# An antibody Fv against the helices of SenX3

An arginine on a helix of SenX3, a sensor-like histidine kinase from Bifidobacterium, marked one edge of this site. Across the same helical face lay a second arginine, a tyrosine and a patch of methionines. Every structure and binding outcome here was computed, not measured.

Target: MFADFNTMVEELGGIETMKNDFVSNVSHEIRNPLAAIKNYATMMRDMDMDKAQREECVRTIISASERLNALVTNTSNSTNSKARPSSPRPSTTT

Starting Fv: VH: EVKLLESGPGLVQPSQTLSLTCTVSGFSFTDSVDSWVRQPPGKGLEWIAAINHLGLIKYNSALKSRLSINRDTSKSQVFLKMNSLQTEDTAIYFCTRMDVIDLEFYWGPGTMVTVSS VL: DIQMTQSPPSLSASLGDKVTITCQASQDVLFFTAWYQQKPGKAPRQLIRYRYEKVLGTPSRFSGSGSGRDFSFSISNVASEDIASYYCLQHLKTMTFGAGTKLEIK

Numbering runs sequentially along each chain. Binder residues are labelled VH or VL, and all others belong to the target. Each step edited the parent, the best design up to that point.

## CDR-H2 and CDR-H3

The first step, VH N52G, replaced an asparagine with no steady target contact. Once it was introduced, the predicted interaction strengthened, and this design became the parent. The glycine only grazed Glu56, but the pose shifted: VH His53 hydrogen-bonded to Thr60, and VH Leu54 packed on Glu55 and Glu56. Glycine probably gave the loop room or flexibility to settle against the helix.

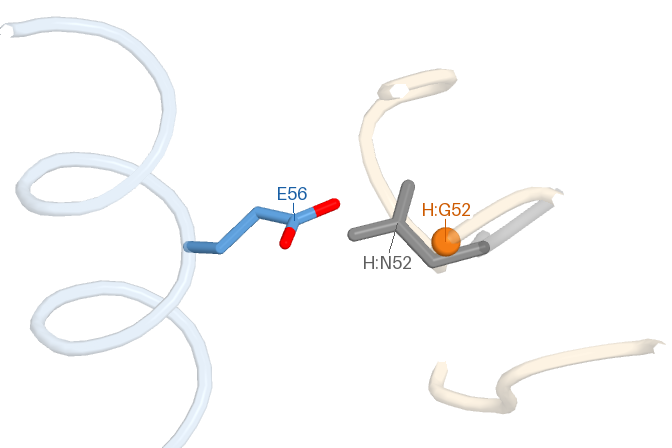
VH N52G near Glu56, with the old binder laid onto the new pose, the old side chain gray, the new one orange and target residues blue. Each close-up shows one of several predicted models, with close polar atoms joined by dashes; the text follows the consensus of the predictions, so the two can differ.

VH V100L lengthened a valine that rested on Thr60 and made a backbone hydrogen bond to Tyr40. The verdict was greatly reduced predicted binding. No reliable pose emerged, suggesting little room for a longer side chain.

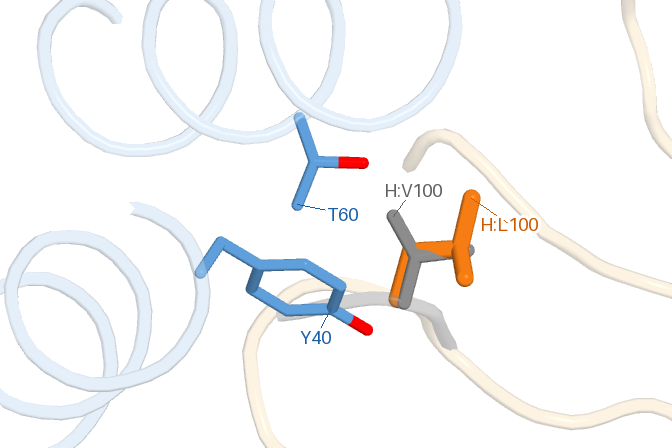
VH V100L with Tyr40 and Thr60, the variant laid onto the parent's pose.

## The methionine patch and the arginines

VL L92Y changed a leucine lying against Met43 and Met47. Introducing it decreased the predicted affinity. Tyrosine kept both contacts and VL Tyr50 gained a hydrogen bond to Asn39, but packing was lost between VL Leu30 and Met43, VL Phe31 and Asn39, and VL Tyr50 and Ala35. The ring may have crowded its neighbours.

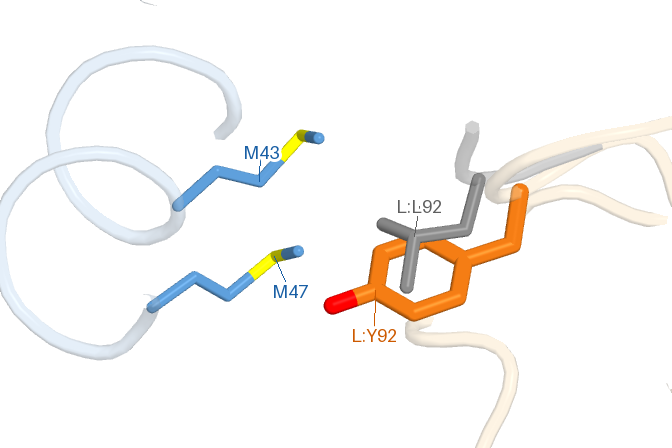
VL L92Y beside Met43 and Met47.

VH D99Y replaced an aspartate that formed a salt bridge with Arg67. Applied to the parent, it was predicted to be severely detrimental. No confident placement was found. Losing the charge pair and adding bulk could both have contributed.

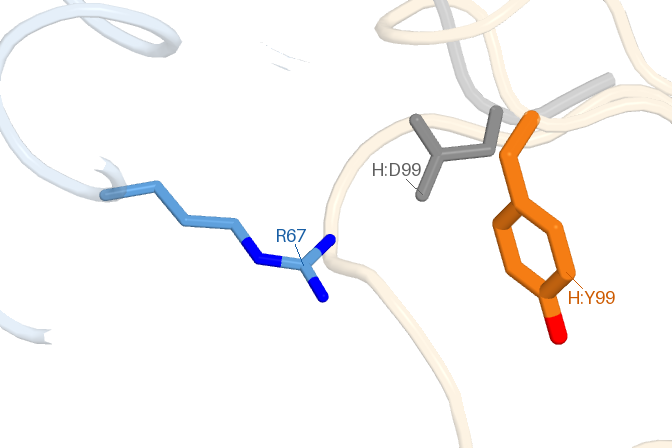
VH D99Y beside Arg67.

VL L92N returned to the leucine on Met43 and Met47. If the binder took on this edit, its engagement was expected to be impaired. The pose moved, and the asparagine hydrogen-bonded to Gln53 instead. VL Phe31 gained packing on Thr42, while VH His53 lost its bond to Thr60. The methionines seemed to prefer a medium aliphatic partner to either an amide or a ring.

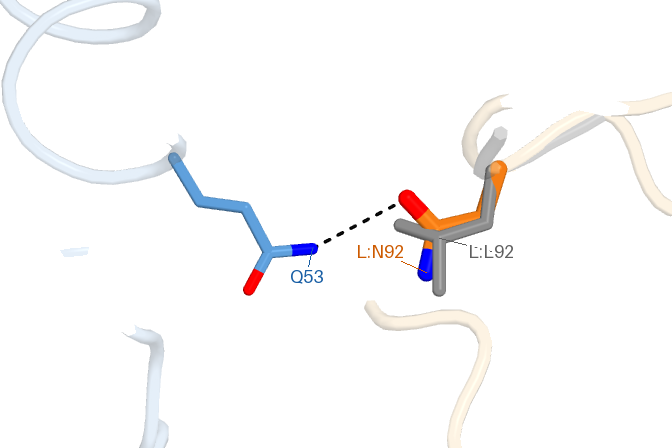
VL L92N with Gln53, the old binder laid onto the new pose.

## Across both chains

The next step combined VH D31A, VH D102Q, VL F31Y and VL K93R. VH Asp31 had formed a salt bridge with Arg59 and a hydrogen bond with Ser63. VH Asp102 had paired with Arg67 and both packed on and hydrogen-bonded to Asn32. VL Phe31 had touched Asn39, and VL Lys93 had bonded to the Asp48 backbone. Once these edits were in, the modelled interaction weakened sharply, leaving no dependable pose. Removing acids opposite both arginines was a plausible cause, though no edit was isolated.

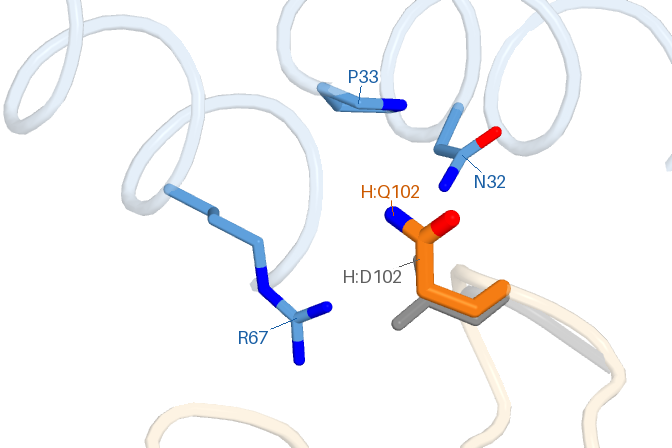
VH D102Q with Asn32, Pro33 and Arg67, the variant laid onto the parent's pose.

VL K54L changed a lysine without a steady target contact. The verdict was essentially unchanged predicted binding, and the parent stayed. Leucine found no partner either, probably because the position lay too far away.

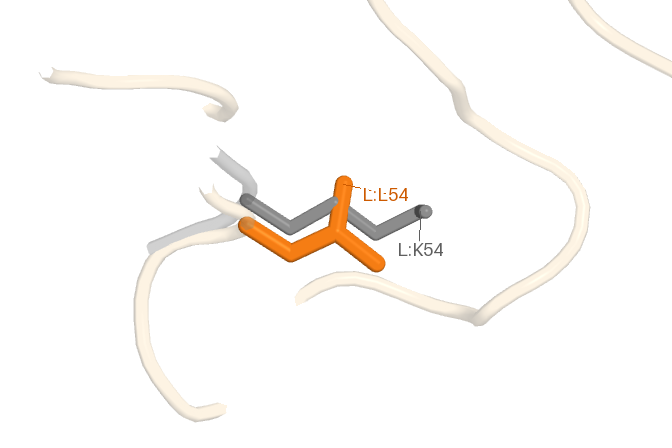
VL K54L, with no target residue close enough to draw.

VH V33G, VH I101V, VH L103G and VL F32L came together. VH Val33 had no lasting contact, and VH Leu103 only brushed Tyr40. VH Ile101 had packed on Pro33, Ala36, Ser63, Ala64 and Arg67, and VL Phe32 on Tyr40 and Met43. Introducing the set increased the predicted affinity, and all four edits were carried forward.

Neither glycine made steady contact. VH Val101 kept its predecessor's partners except Ala36, and VL Leu32 kept Met43, while VL Phe31 picked up Tyr40. VH Val100 lost its bond to Tyr40, and VL Tyr50 left Ala35. Smaller side chains may have eased crowding, but the contacts did not explain the gain or single out an edit.

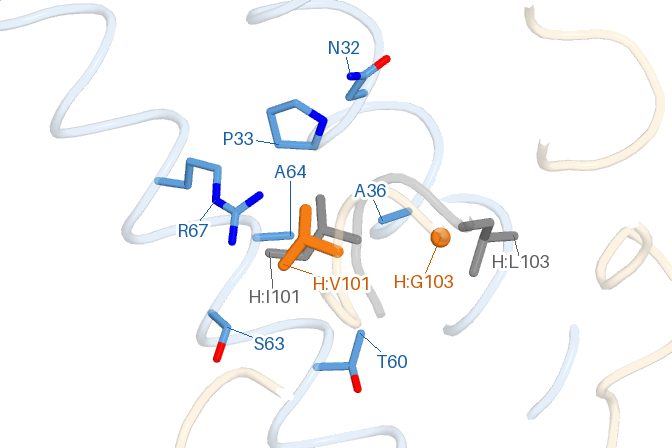
VH I101V and L103G with Asn32, Pro33, Ala36, Thr60, Ser63, Ala64 and Arg67.

## Around Arg59 and Ser63

Another step joined VH T30S, VH D31S, VH L56E and VL K93S. VH Thr30 had skimmed Arg59, VH Asp31 had held Arg59 and Ser63, VH Leu56 had lain on Ala52 and Glu56, and VL Lys93 had touched Met47. Together, the edits were predicted to be highly detrimental, with no credible pose. A lost salt bridge and a new acid facing Glu56 were both suspects.

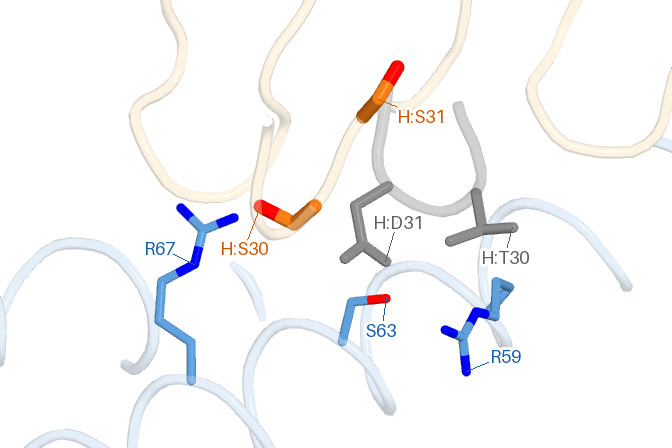
VH T30S and D31S with Arg59, Ser63 and Arg67, the variant laid onto the parent's pose.

VH D31N alone swapped the aspartate on Arg59 and Ser63 for its neutral amide. With this edit, engagement was expected to be impaired. Asparagine hydrogen-bonded to both residues and packed on Ser63, but could not form the salt bridge. Since the shape barely changed, the charge itself probably mattered.

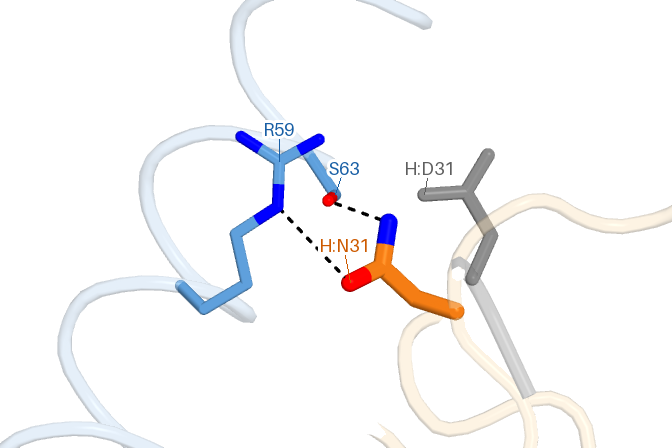
VH D31N beside Arg59 and Ser63.

VH V101L altered the valine nestled among Pro33, Ser63, Ala64 and Arg67. Once it was introduced, the predicted interaction became much weaker, and the pose could not be trusted. Isoleucine, which is the same size as leucine, had fitted here, so the pocket likely favored branching at the beta carbon, as in isoleucine and valine.

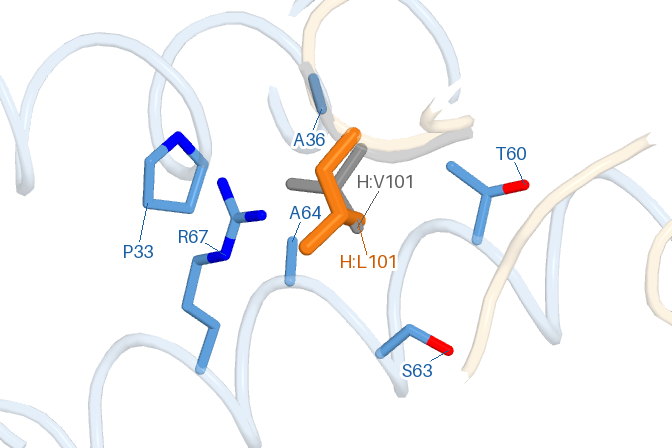
VH V101L among Pro33, Ala36, Thr60, Ser63, Ala64 and Arg67.

## CDR-L2 and CDR-L1

VL L56F replaced a leucine that had touched His28 in the starting design but had no steady contact in the parent. The verdict was about the same predicted binding, so the edit was not kept. VH Asp31 gained packing on Ser63, but the ring itself found no stable partner.

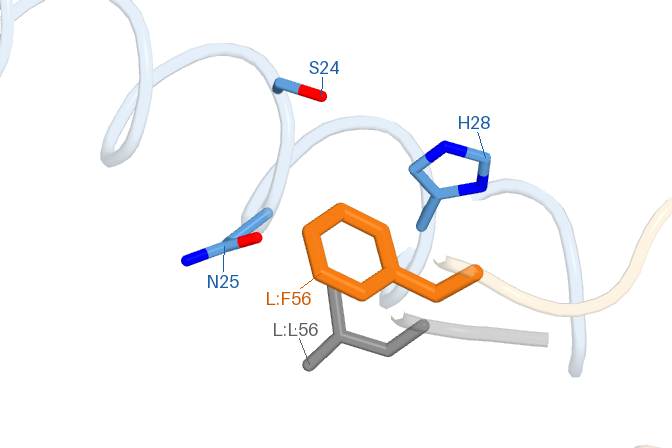
VL L56F near Ser24, Asn25 and His28.

VL F31T removed a ring that packed on Asn39, Tyr40 and Met43. Introducing it increased the predicted affinity and gave a new parent. Threonine hydrogen-bonded to Asn39 through both side chain and backbone. VL Leu30 also reached Asn39, VH Leu56 reached Gln53, and VH Lys58 formed a salt bridge with Glu56. Meanwhile VH Leu54 lost its packing on Glu56, VH Asp102 its packing on Asn32, and VL Arg49 its bond to Asn32. A small polar residue apparently suited the Asn39 amide better than a ring did.

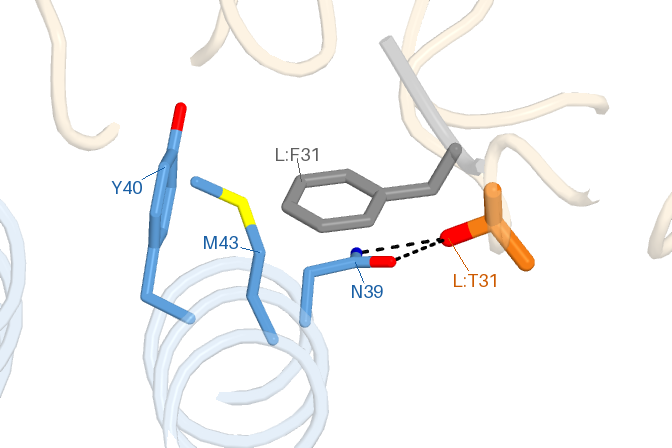
VL F31T with Asn39, Tyr40 and Met43.

## CDR-H1 and the wider interface

VH D31N was next combined with VH V100P, VL K54L and VL K93S. VH Asp31 had still held Arg59 and Ser63, VH Val100 had packed on Thr60, and VL Lys54 had no steady partner. VL Lys93 had touched Met43 and bonded to the Asp48 backbone. The combination was predicted to be strongly detrimental, and no convincing pose remained. VH D31N had done less harm alone in an earlier parent, so proline's backbone constraint or the loss of VL Lys93 may have added to it.

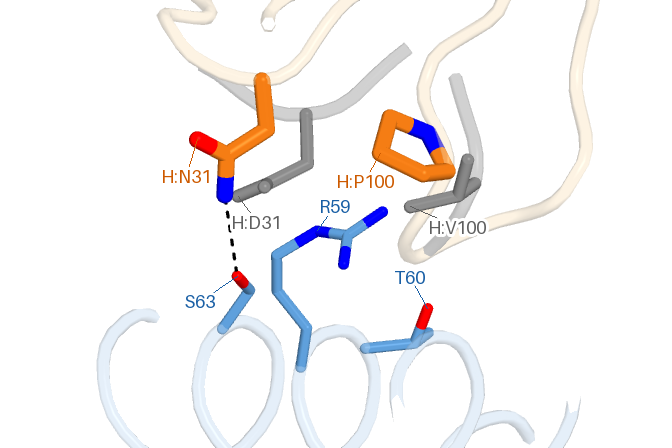
VH D31N and V100P with Arg59, Thr60 and Ser63, the variant laid onto the parent's pose.

VH F29L shrank a phenylalanine that only just reached Arg67. With this edit, engagement was expected to be roughly preserved, and the parent stayed. Leucine made no steady contact, while VH Asp102 traded its Arg67 salt bridge for packing on Asn32. That bridge thus appeared replaceable.

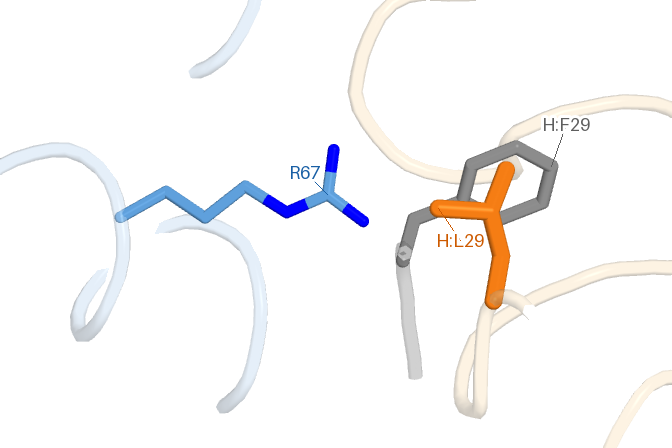
VH F29L near Arg67.

## What the target wants

The best design carried VH V33G, N52G, I101V and L103G, with VL F31T and F32L. Its predicted binding was far better than the start's, with a moderately confident interface.

Final Fv: VH: EVKLLESGPGLVQPSQTLSLTCTVSGFSFTDSGDSWVRQPPGKGLEWIAAIGHLGLIKYNSALKSRLSINRDTSKSQVFLKMNSLQTEDTAIYFCTRMDVVDGEFYWGPGTMVTVSS VL: DIQMTQSPPSLSASLGDKVTITCQASQDVLTLTAWYQQKPGKAPRQLIRYRYEKVLGTPSRFSGSGSGRDFSFSISNVASEDIASYYCLQHLKTMTFGAGTKLEIK

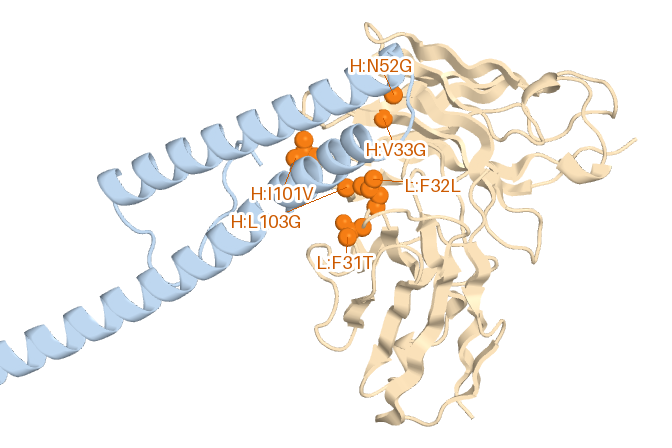
The final complex, with the target pale blue, the binder pale orange and side chains that differ from the start as orange spheres.

The predictions favored aspartates at VH 31 and VH 99, facing Arg59 and Arg67. They favored valine at VH 100 against Thr60, and a beta-branched hydrophobe at VH 101 between Pro33 and Ala64. Glycine at VH 52 accompanied a closer fit of CDR-H2 around Glu56. On the light chain, leucine at VL 92 suited Met43 and Met47, and threonine at VL 31 suited Asn39.

The changes to avoid were neutralizing VH Asp31, placing a bulky neutral residue at VH 99, putting leucine at VH 100 or 101, and putting a ring or amide at VL 92. The hydrophobic swaps tried at VL 54, VL 56 and VH 29 offered little predicted gain.